Biochemist: Bacterial acyl carrier protein offers a helical surface where acidic side chains surround a few greasy ones. How does a nanobody cover the hydrophobic part without stranding those charges?

The target sequence: MSTSDTVRSILVSKVYVEVPINEMDDDAGLRDDFGVDSLGFVELRAQLEDTFGIEIEDDDFNADNFSTIANIVGYVDRVKNGDAVGAPSTAQNT

The starting nanobody, numbered sequentially along the chain: QVKLEESGGGLVQAGGSLRLSCAASERLSYPYFEAWFRQAPGAEREFVAVISWEGSRIYYADSVKGRFTISRDNAKVTVYLQMNNLKREDTAVYFCAVRARYEDGMGRYSETYWGQGTQVTVSS

Here is the predicted structure of the unmutated complex.
Amino acid sequence: MSTSDTVRSILVSKVYVEVPINEMDDDAGLRDDFGVDSLGFVELRAQLEDTFGIEIEDDDFNADNFSTIANIVGYVDRVKNGDAVGAPSTAQNT
Amino acid sequence: QVKLEESGGGLVQAGGSLRLSCAASERLSYPYFEAWFRQAPGAEREFVAVISWEGSRIYYADSVKGRFTISRDNAKVTVYLQMNNLKREDTAVYFCAVRARYEDGMGRYSETYWGQGTQVTVSS
Repeated sequence: MSTSDTVRSILVSKVYVEVPINEMDDDAGLRDDFGVDSLGFVELRAQLEDTFGIEIEDDDFNADNFSTIANIVGYVDRVKNGDAVGAPSTAQNT
Repeated sequence: QVKLEESGGGLVQAGGSLRLSCAASERLSYPYFEAWFRQAPGAEREFVAVISWEGSRIYYADSVKGRFTISRDNAKVTVYLQMNNLKREDTAVYFCAVRARYEDGMGRYSETYWGQGTQVTVSS
């Protein structure tokens, strides 16, 4: 129901993160703690767009916005509310 | 399991074009993404382009936008990377990758498969 609950559901059911939903710390790293690789992040981007009906710009697809569940939720909520997200982008590592 | 075979690399002058191909050994029954990555000598492997299973989702690295085009042959398990207006900084080994998801007796899991790579060398 919440953005956070929906993001966690996507990670488990679409990205196939093996950490149980109730053990997903909001501040844990998707790459280092949940094992999401570069293509897993691409899957996540696509699922967020489909689920929330948003378009994620290439400049926004970066570590500042995608490194943790908290960052993703904050980004999605800003975009859903029509806020501009103009933070400098950092390229995702391999 | 899945084997990926890249082809189409070679030596080309700056400003030239190459078309890379990636063929999979079998048709995947699960939704998947197919991507190109590259690795220059002494550098980490970097993302180049990706296309979704149905072809509706395509993303490019900023460094290649407008010059490279990823595409899929729907009748074959083959993905292409058309590289135009090549620059010296495009010199790298190019790798095809596929992320597949599985649900079987081992549970739910995902695997990323990589090809062996094909060398692209851009000369001045």

Structural biologist: Every structure and binding effect here is a prediction, and none is a measurement. At the start, binder F33, A35, F37 and V50 cover target L39 and V42, while binder R57 and K65 pair with carboxylates. We compare each mutant with the reference, the best design so far.

Biochemist: What does V98I+T112Y do in CDR3?

Structural biologist: Computed binding goes down. V98 only grazes target L39, and T112 hydrogen-bonds to target D37. Both replacements are larger and may crowd the site, but the mutant cannot be placed reliably.

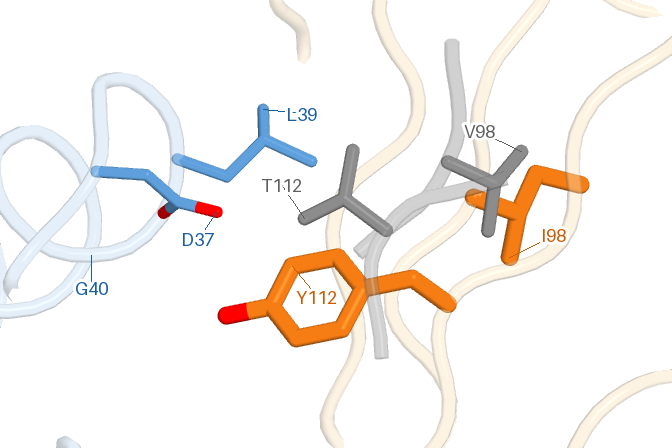
V98I+T112Y near target D37, L39 and G40, with old side chains gray, new ones orange and target residues blue. These views use one predicted model apiece and draw its polar contacts as dashes; the text follows the consensus of the predictions, so the two can differ.

Biochemist: And R101L+Y102S, further along that loop?

Structural biologist: Computed binding goes down sharply. R101 lies against target Y16, which Y102 brushes, and hydrogen-bonds to the target's K14 backbone. Leucine's side chain cannot donate such a bond, though the uncertain pose leaves the cause open.

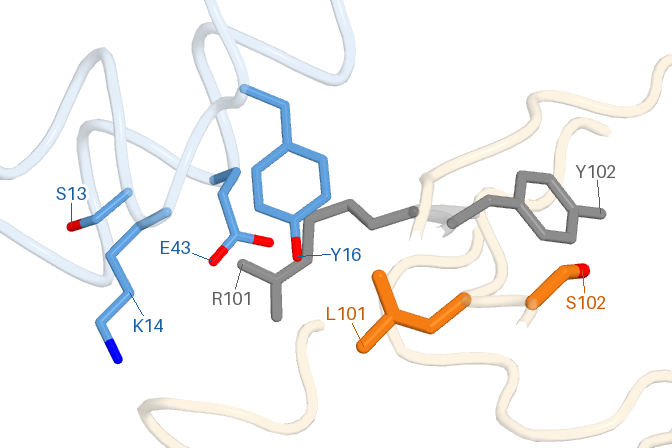
R101L+Y102S laid onto the reference pose, near target K14 and Y16.

Biochemist: What about Y102I+S110Y?

Structural biologist: Again, computed binding goes far down. Both original residues lightly touch target Y16, and S110 also skims target V15. Those faint contacts do not explain the loss, and no dependable pose emerges.

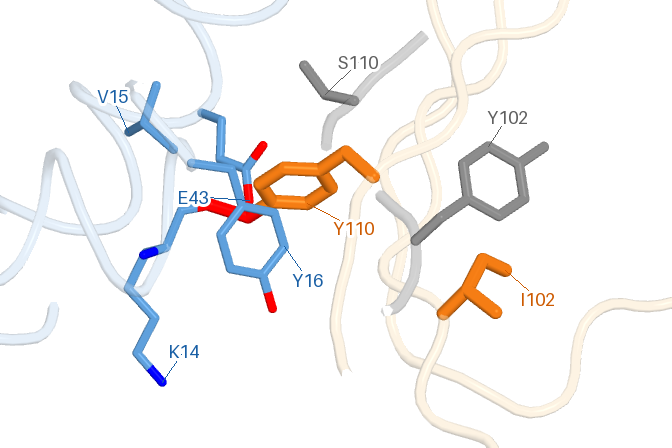
Y102I+S110Y beside target V15 and Y16.

Biochemist: How does F33K+R99F fare?

Structural biologist: Computed binding goes down heavily. F33 in CDR1 covers target V42 and E43, while R99 in CDR3 hydrogen-bonds to the target's V15 backbone. The new pose is uncertain, but swapping ring and charge plausibly spoils both roles.

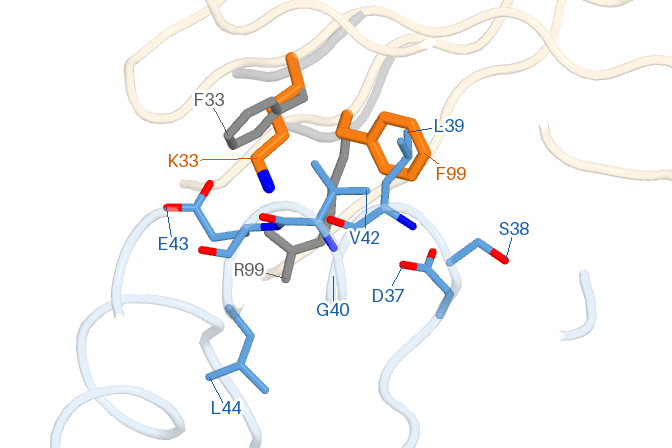
F33K+R99F laid onto the reference pose, near target L39, V42 and E43.

Biochemist: What happens with Y32R+R108P?

Structural biologist: Computed binding goes up substantially, making this the reference. Y32 in CDR1 has no lasting contact, whereas R32 forms a salt bridge with target E43. P108 keeps the arginine's contact with target Y16 and may stiffen CDR3. Either mutation could be responsible.

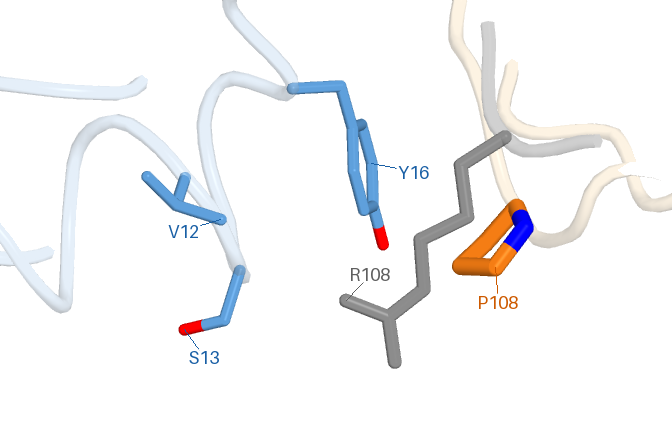
R108P beside target V12, S13 and Y16.

Biochemist: What about T112S?

Structural biologist: Computed binding goes down a long way. Serine keeps a hydroxyl but loses the hydrogen bond to target D37, merely brushing target L39. Threonine's methyl may help orient that hydroxyl in this reference.

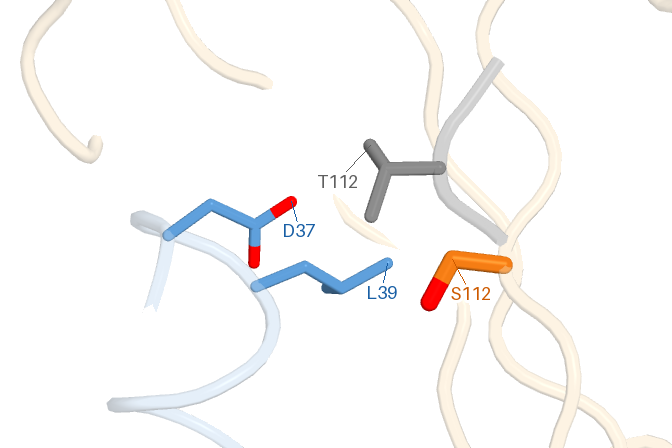
T112S near target D37 and L39.

Biochemist: And V50I in CDR2?

Structural biologist: Computed binding goes down steeply. Valine rests on target V42. Isoleucine also reaches target E43, but the pose shifts: binder R32 loses its salt bridge and binder F33 leaves V42. There seems to be little room for an extra carbon.

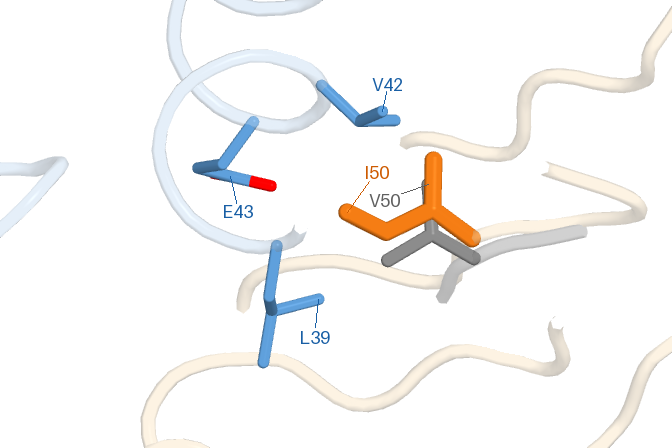
V50I near target L39, V42 and E43, with the old binder laid onto the new pose.

Biochemist: What does nearby S52F do?

Structural biologist: Computed binding goes up, and we carry it forward. Serine makes no consistent contact, while phenylalanine covers target V42 and A46, probably burying exposed hydrophobic surface. Binder F33 also gains contact with target L39, and binder F47 with V42.

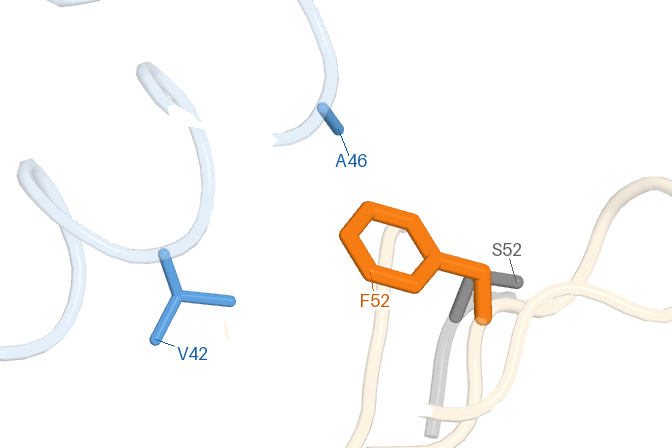
S52F beside target V42 and A46.

Biochemist: What does T112S do in this background?

Structural biologist: Computed binding holds about level, so the reference stays. T112 now leans on target L39 instead of bonding to target D37, perhaps leaving less to lose. Serine grazes both, while binder R99 gains a salt bridge with D37 and gives up other contacts.

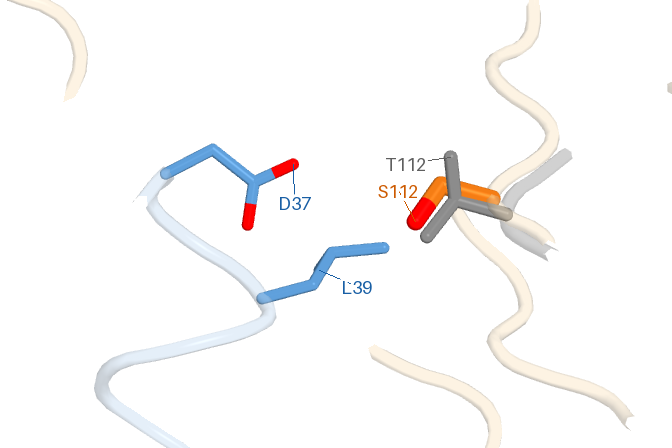
T112S near target D37 and L39.

Biochemist: How about R99K?

Structural biologist: Computed binding goes down. Here arginine both hydrogen-bonds to the target's K14 backbone and pairs with target E43, whereas lysine only skims target L39 and E43. Charge alone seems insufficient without guanidinium's reach and multiple donors.

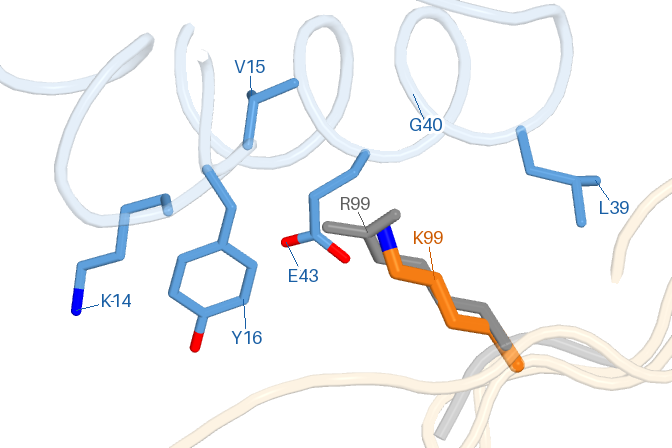
R99K near target K14, L39 and E43.

Biochemist: And Y30N in CDR1?

Structural biologist: Computed binding is essentially unchanged. Neither side chain engages the target steadily, and we keep the tyrosine.

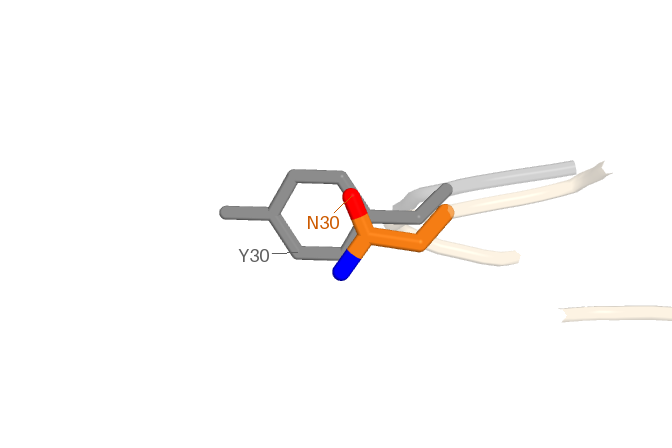
Y30N, with no target residue close enough to be drawn.

Biochemist: What about R57Q in CDR2?

Structural biologist: Computed binding goes down markedly. Arginine lies over target A46 and forms salt bridges with target E49 and D50. Glutamine manages just a hydrogen bond to E49, suggesting that this acidic pair wants a positive partner.

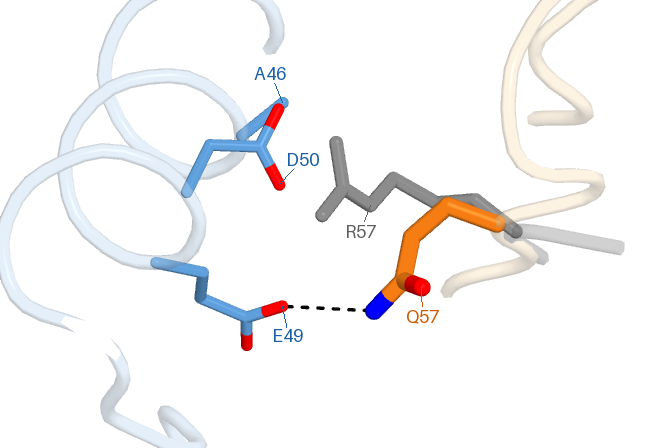
R57Q near target A46, E49 and D50.

Biochemist: What comes of G55N+T112S?

Structural biologist: Computed binding stays about the same, as does the reference. Position 55 in CDR2 has no steady partner before or after, and the contact changes repeat those of T112S alone.

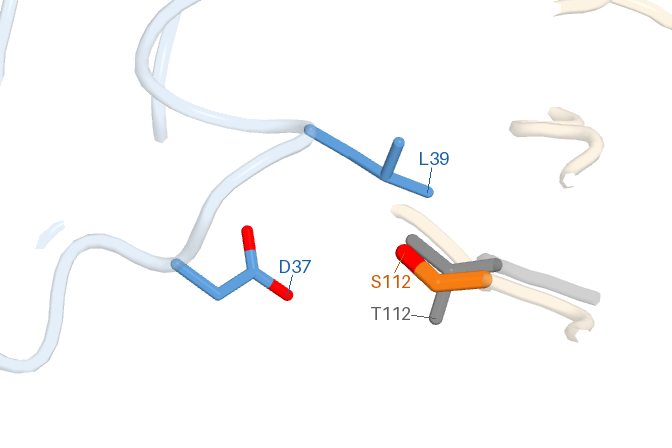
T112S near target D37 and L39.

Biochemist: And E103T+T112S?

Structural biologist: Computed binding goes up, giving a new reference. S112 again only grazes target D37 and L39, and binder R99 gains contact with L39. Position 103 in CDR3 has no steady contact either way. Since T112S alone is neutral here, removing a negative charge facing an acidic protein may help, though E103T never appears by itself.

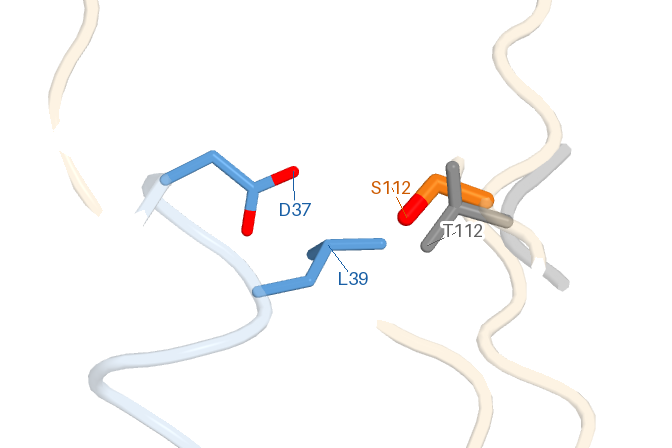
T112S near target D37 and L39.

Biochemist: How does F33Y+A97S turn out?

Structural biologist: Computed binding goes down severely. F33 touches target L39, V42 and E43, and A97 in CDR3 also meets L39. Adding hydroxyls to this greasy patch may be costly, but without a trustworthy pose that remains a guess.

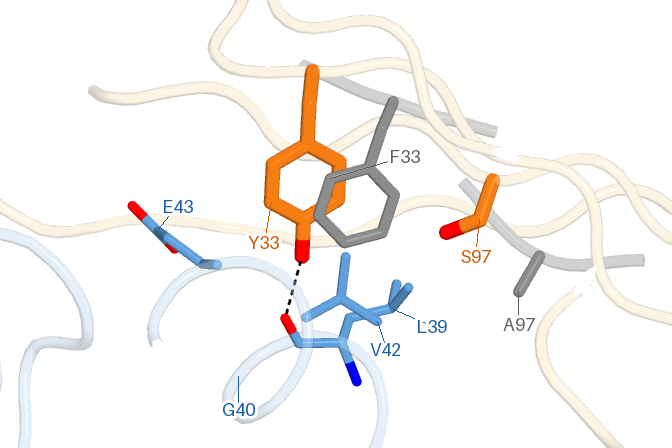
F33Y+A97S near target L39, V42 and E43.

Biochemist: What about F52Y+R57I?

Structural biologist: Computed binding goes far down. Y52 keeps the ring's contact with target A46 and hydrogen-bonds to the target's V42 backbone, but I57 loses both salt bridges. Given R57Q, I suspect the missing charge, and tyrosine's own effect is unresolved.

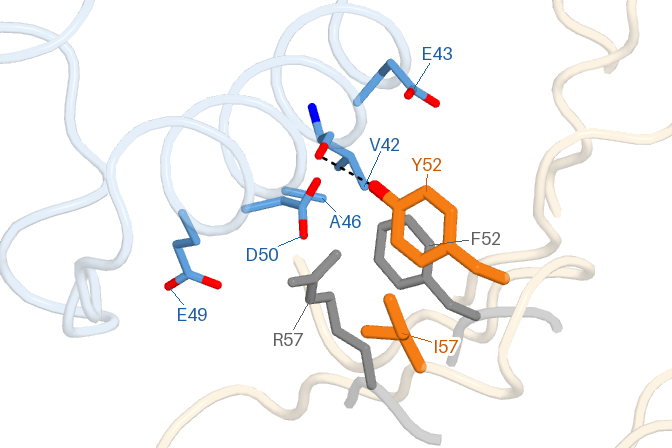
F52Y+R57I near target V42, A46, E49 and D50.

Biochemist: And R57V+Y59V?

Structural biologist: Computed binding goes down greatly. V57 makes no lasting contact. Y59 in CDR2 spans target R45, A46 and E49 and hydrogen-bonds to E49, while V59 just brushes R45. Both valines look too short and nonpolar for these jobs.

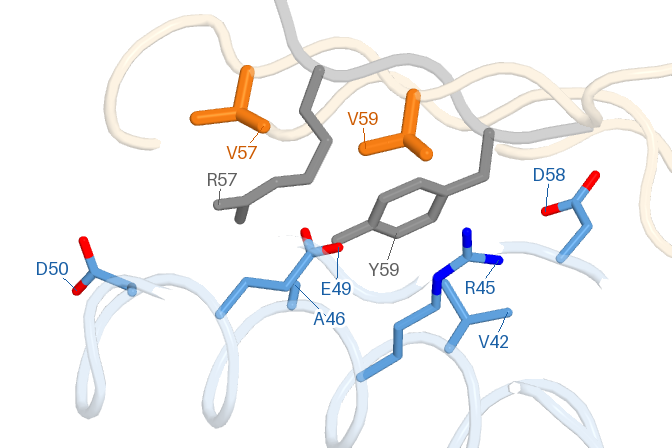
R57V+Y59V near target R45, A46, E49 and D50.

Biochemist: Which design is best overall?

Structural biologist: The one carrying Y32R+S52F+E103T+R108P+T112S. Its computed binding is far above the start's, and its interface is predicted with confidence.

Its sequence: QVKLEESGGGLVQAGGSLRLSCAASERLSYPRFEAWFRQAPGAEREFVAVIFWEGSRIYYADSVKGRFTISRDNAKVTVYLQMNNLKREDTAVYFCAVRARYTDGMGPYSESYWGQGTQVTVSS

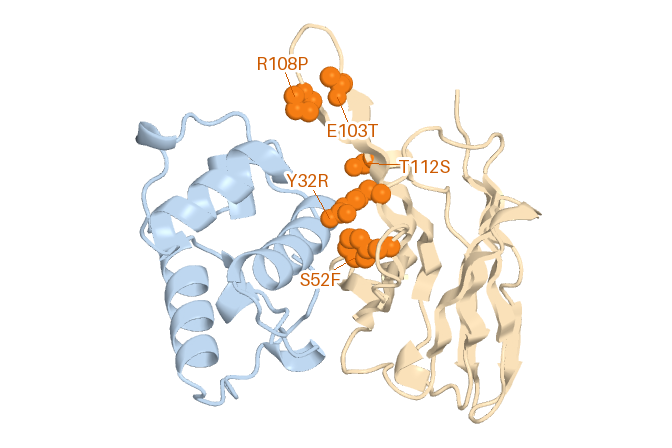
The final complex, target pale blue and binder pale orange, with side chains that differ from the start as orange spheres.

Biochemist: So what does this target want from a binder?

Structural biologist: The predictions favor a fitted hydrophobic center over target L39, V42 and A46: phenylalanines at binder 33 and 52, valine at 50 and alanine at 97, supported by framework F37, F47 and W114. Around it they favor arginines, with binder R57 meeting target E49 and D50, and binder R32 and R99 meeting target E43. Binder Y59 adds a ring and a hydrogen bond at target E49, and binder K65 pairs with target D58.

They disfavor removing the charge at binder 57, substituting lysine at 99 or enlarging 50. Paired mutations also caution against polar groups in the center and against reworking the CDR3 residues around target Y16 at 101, 102 and 110. Even a small change like T112S needs judging afresh whenever the rest of the interface changes.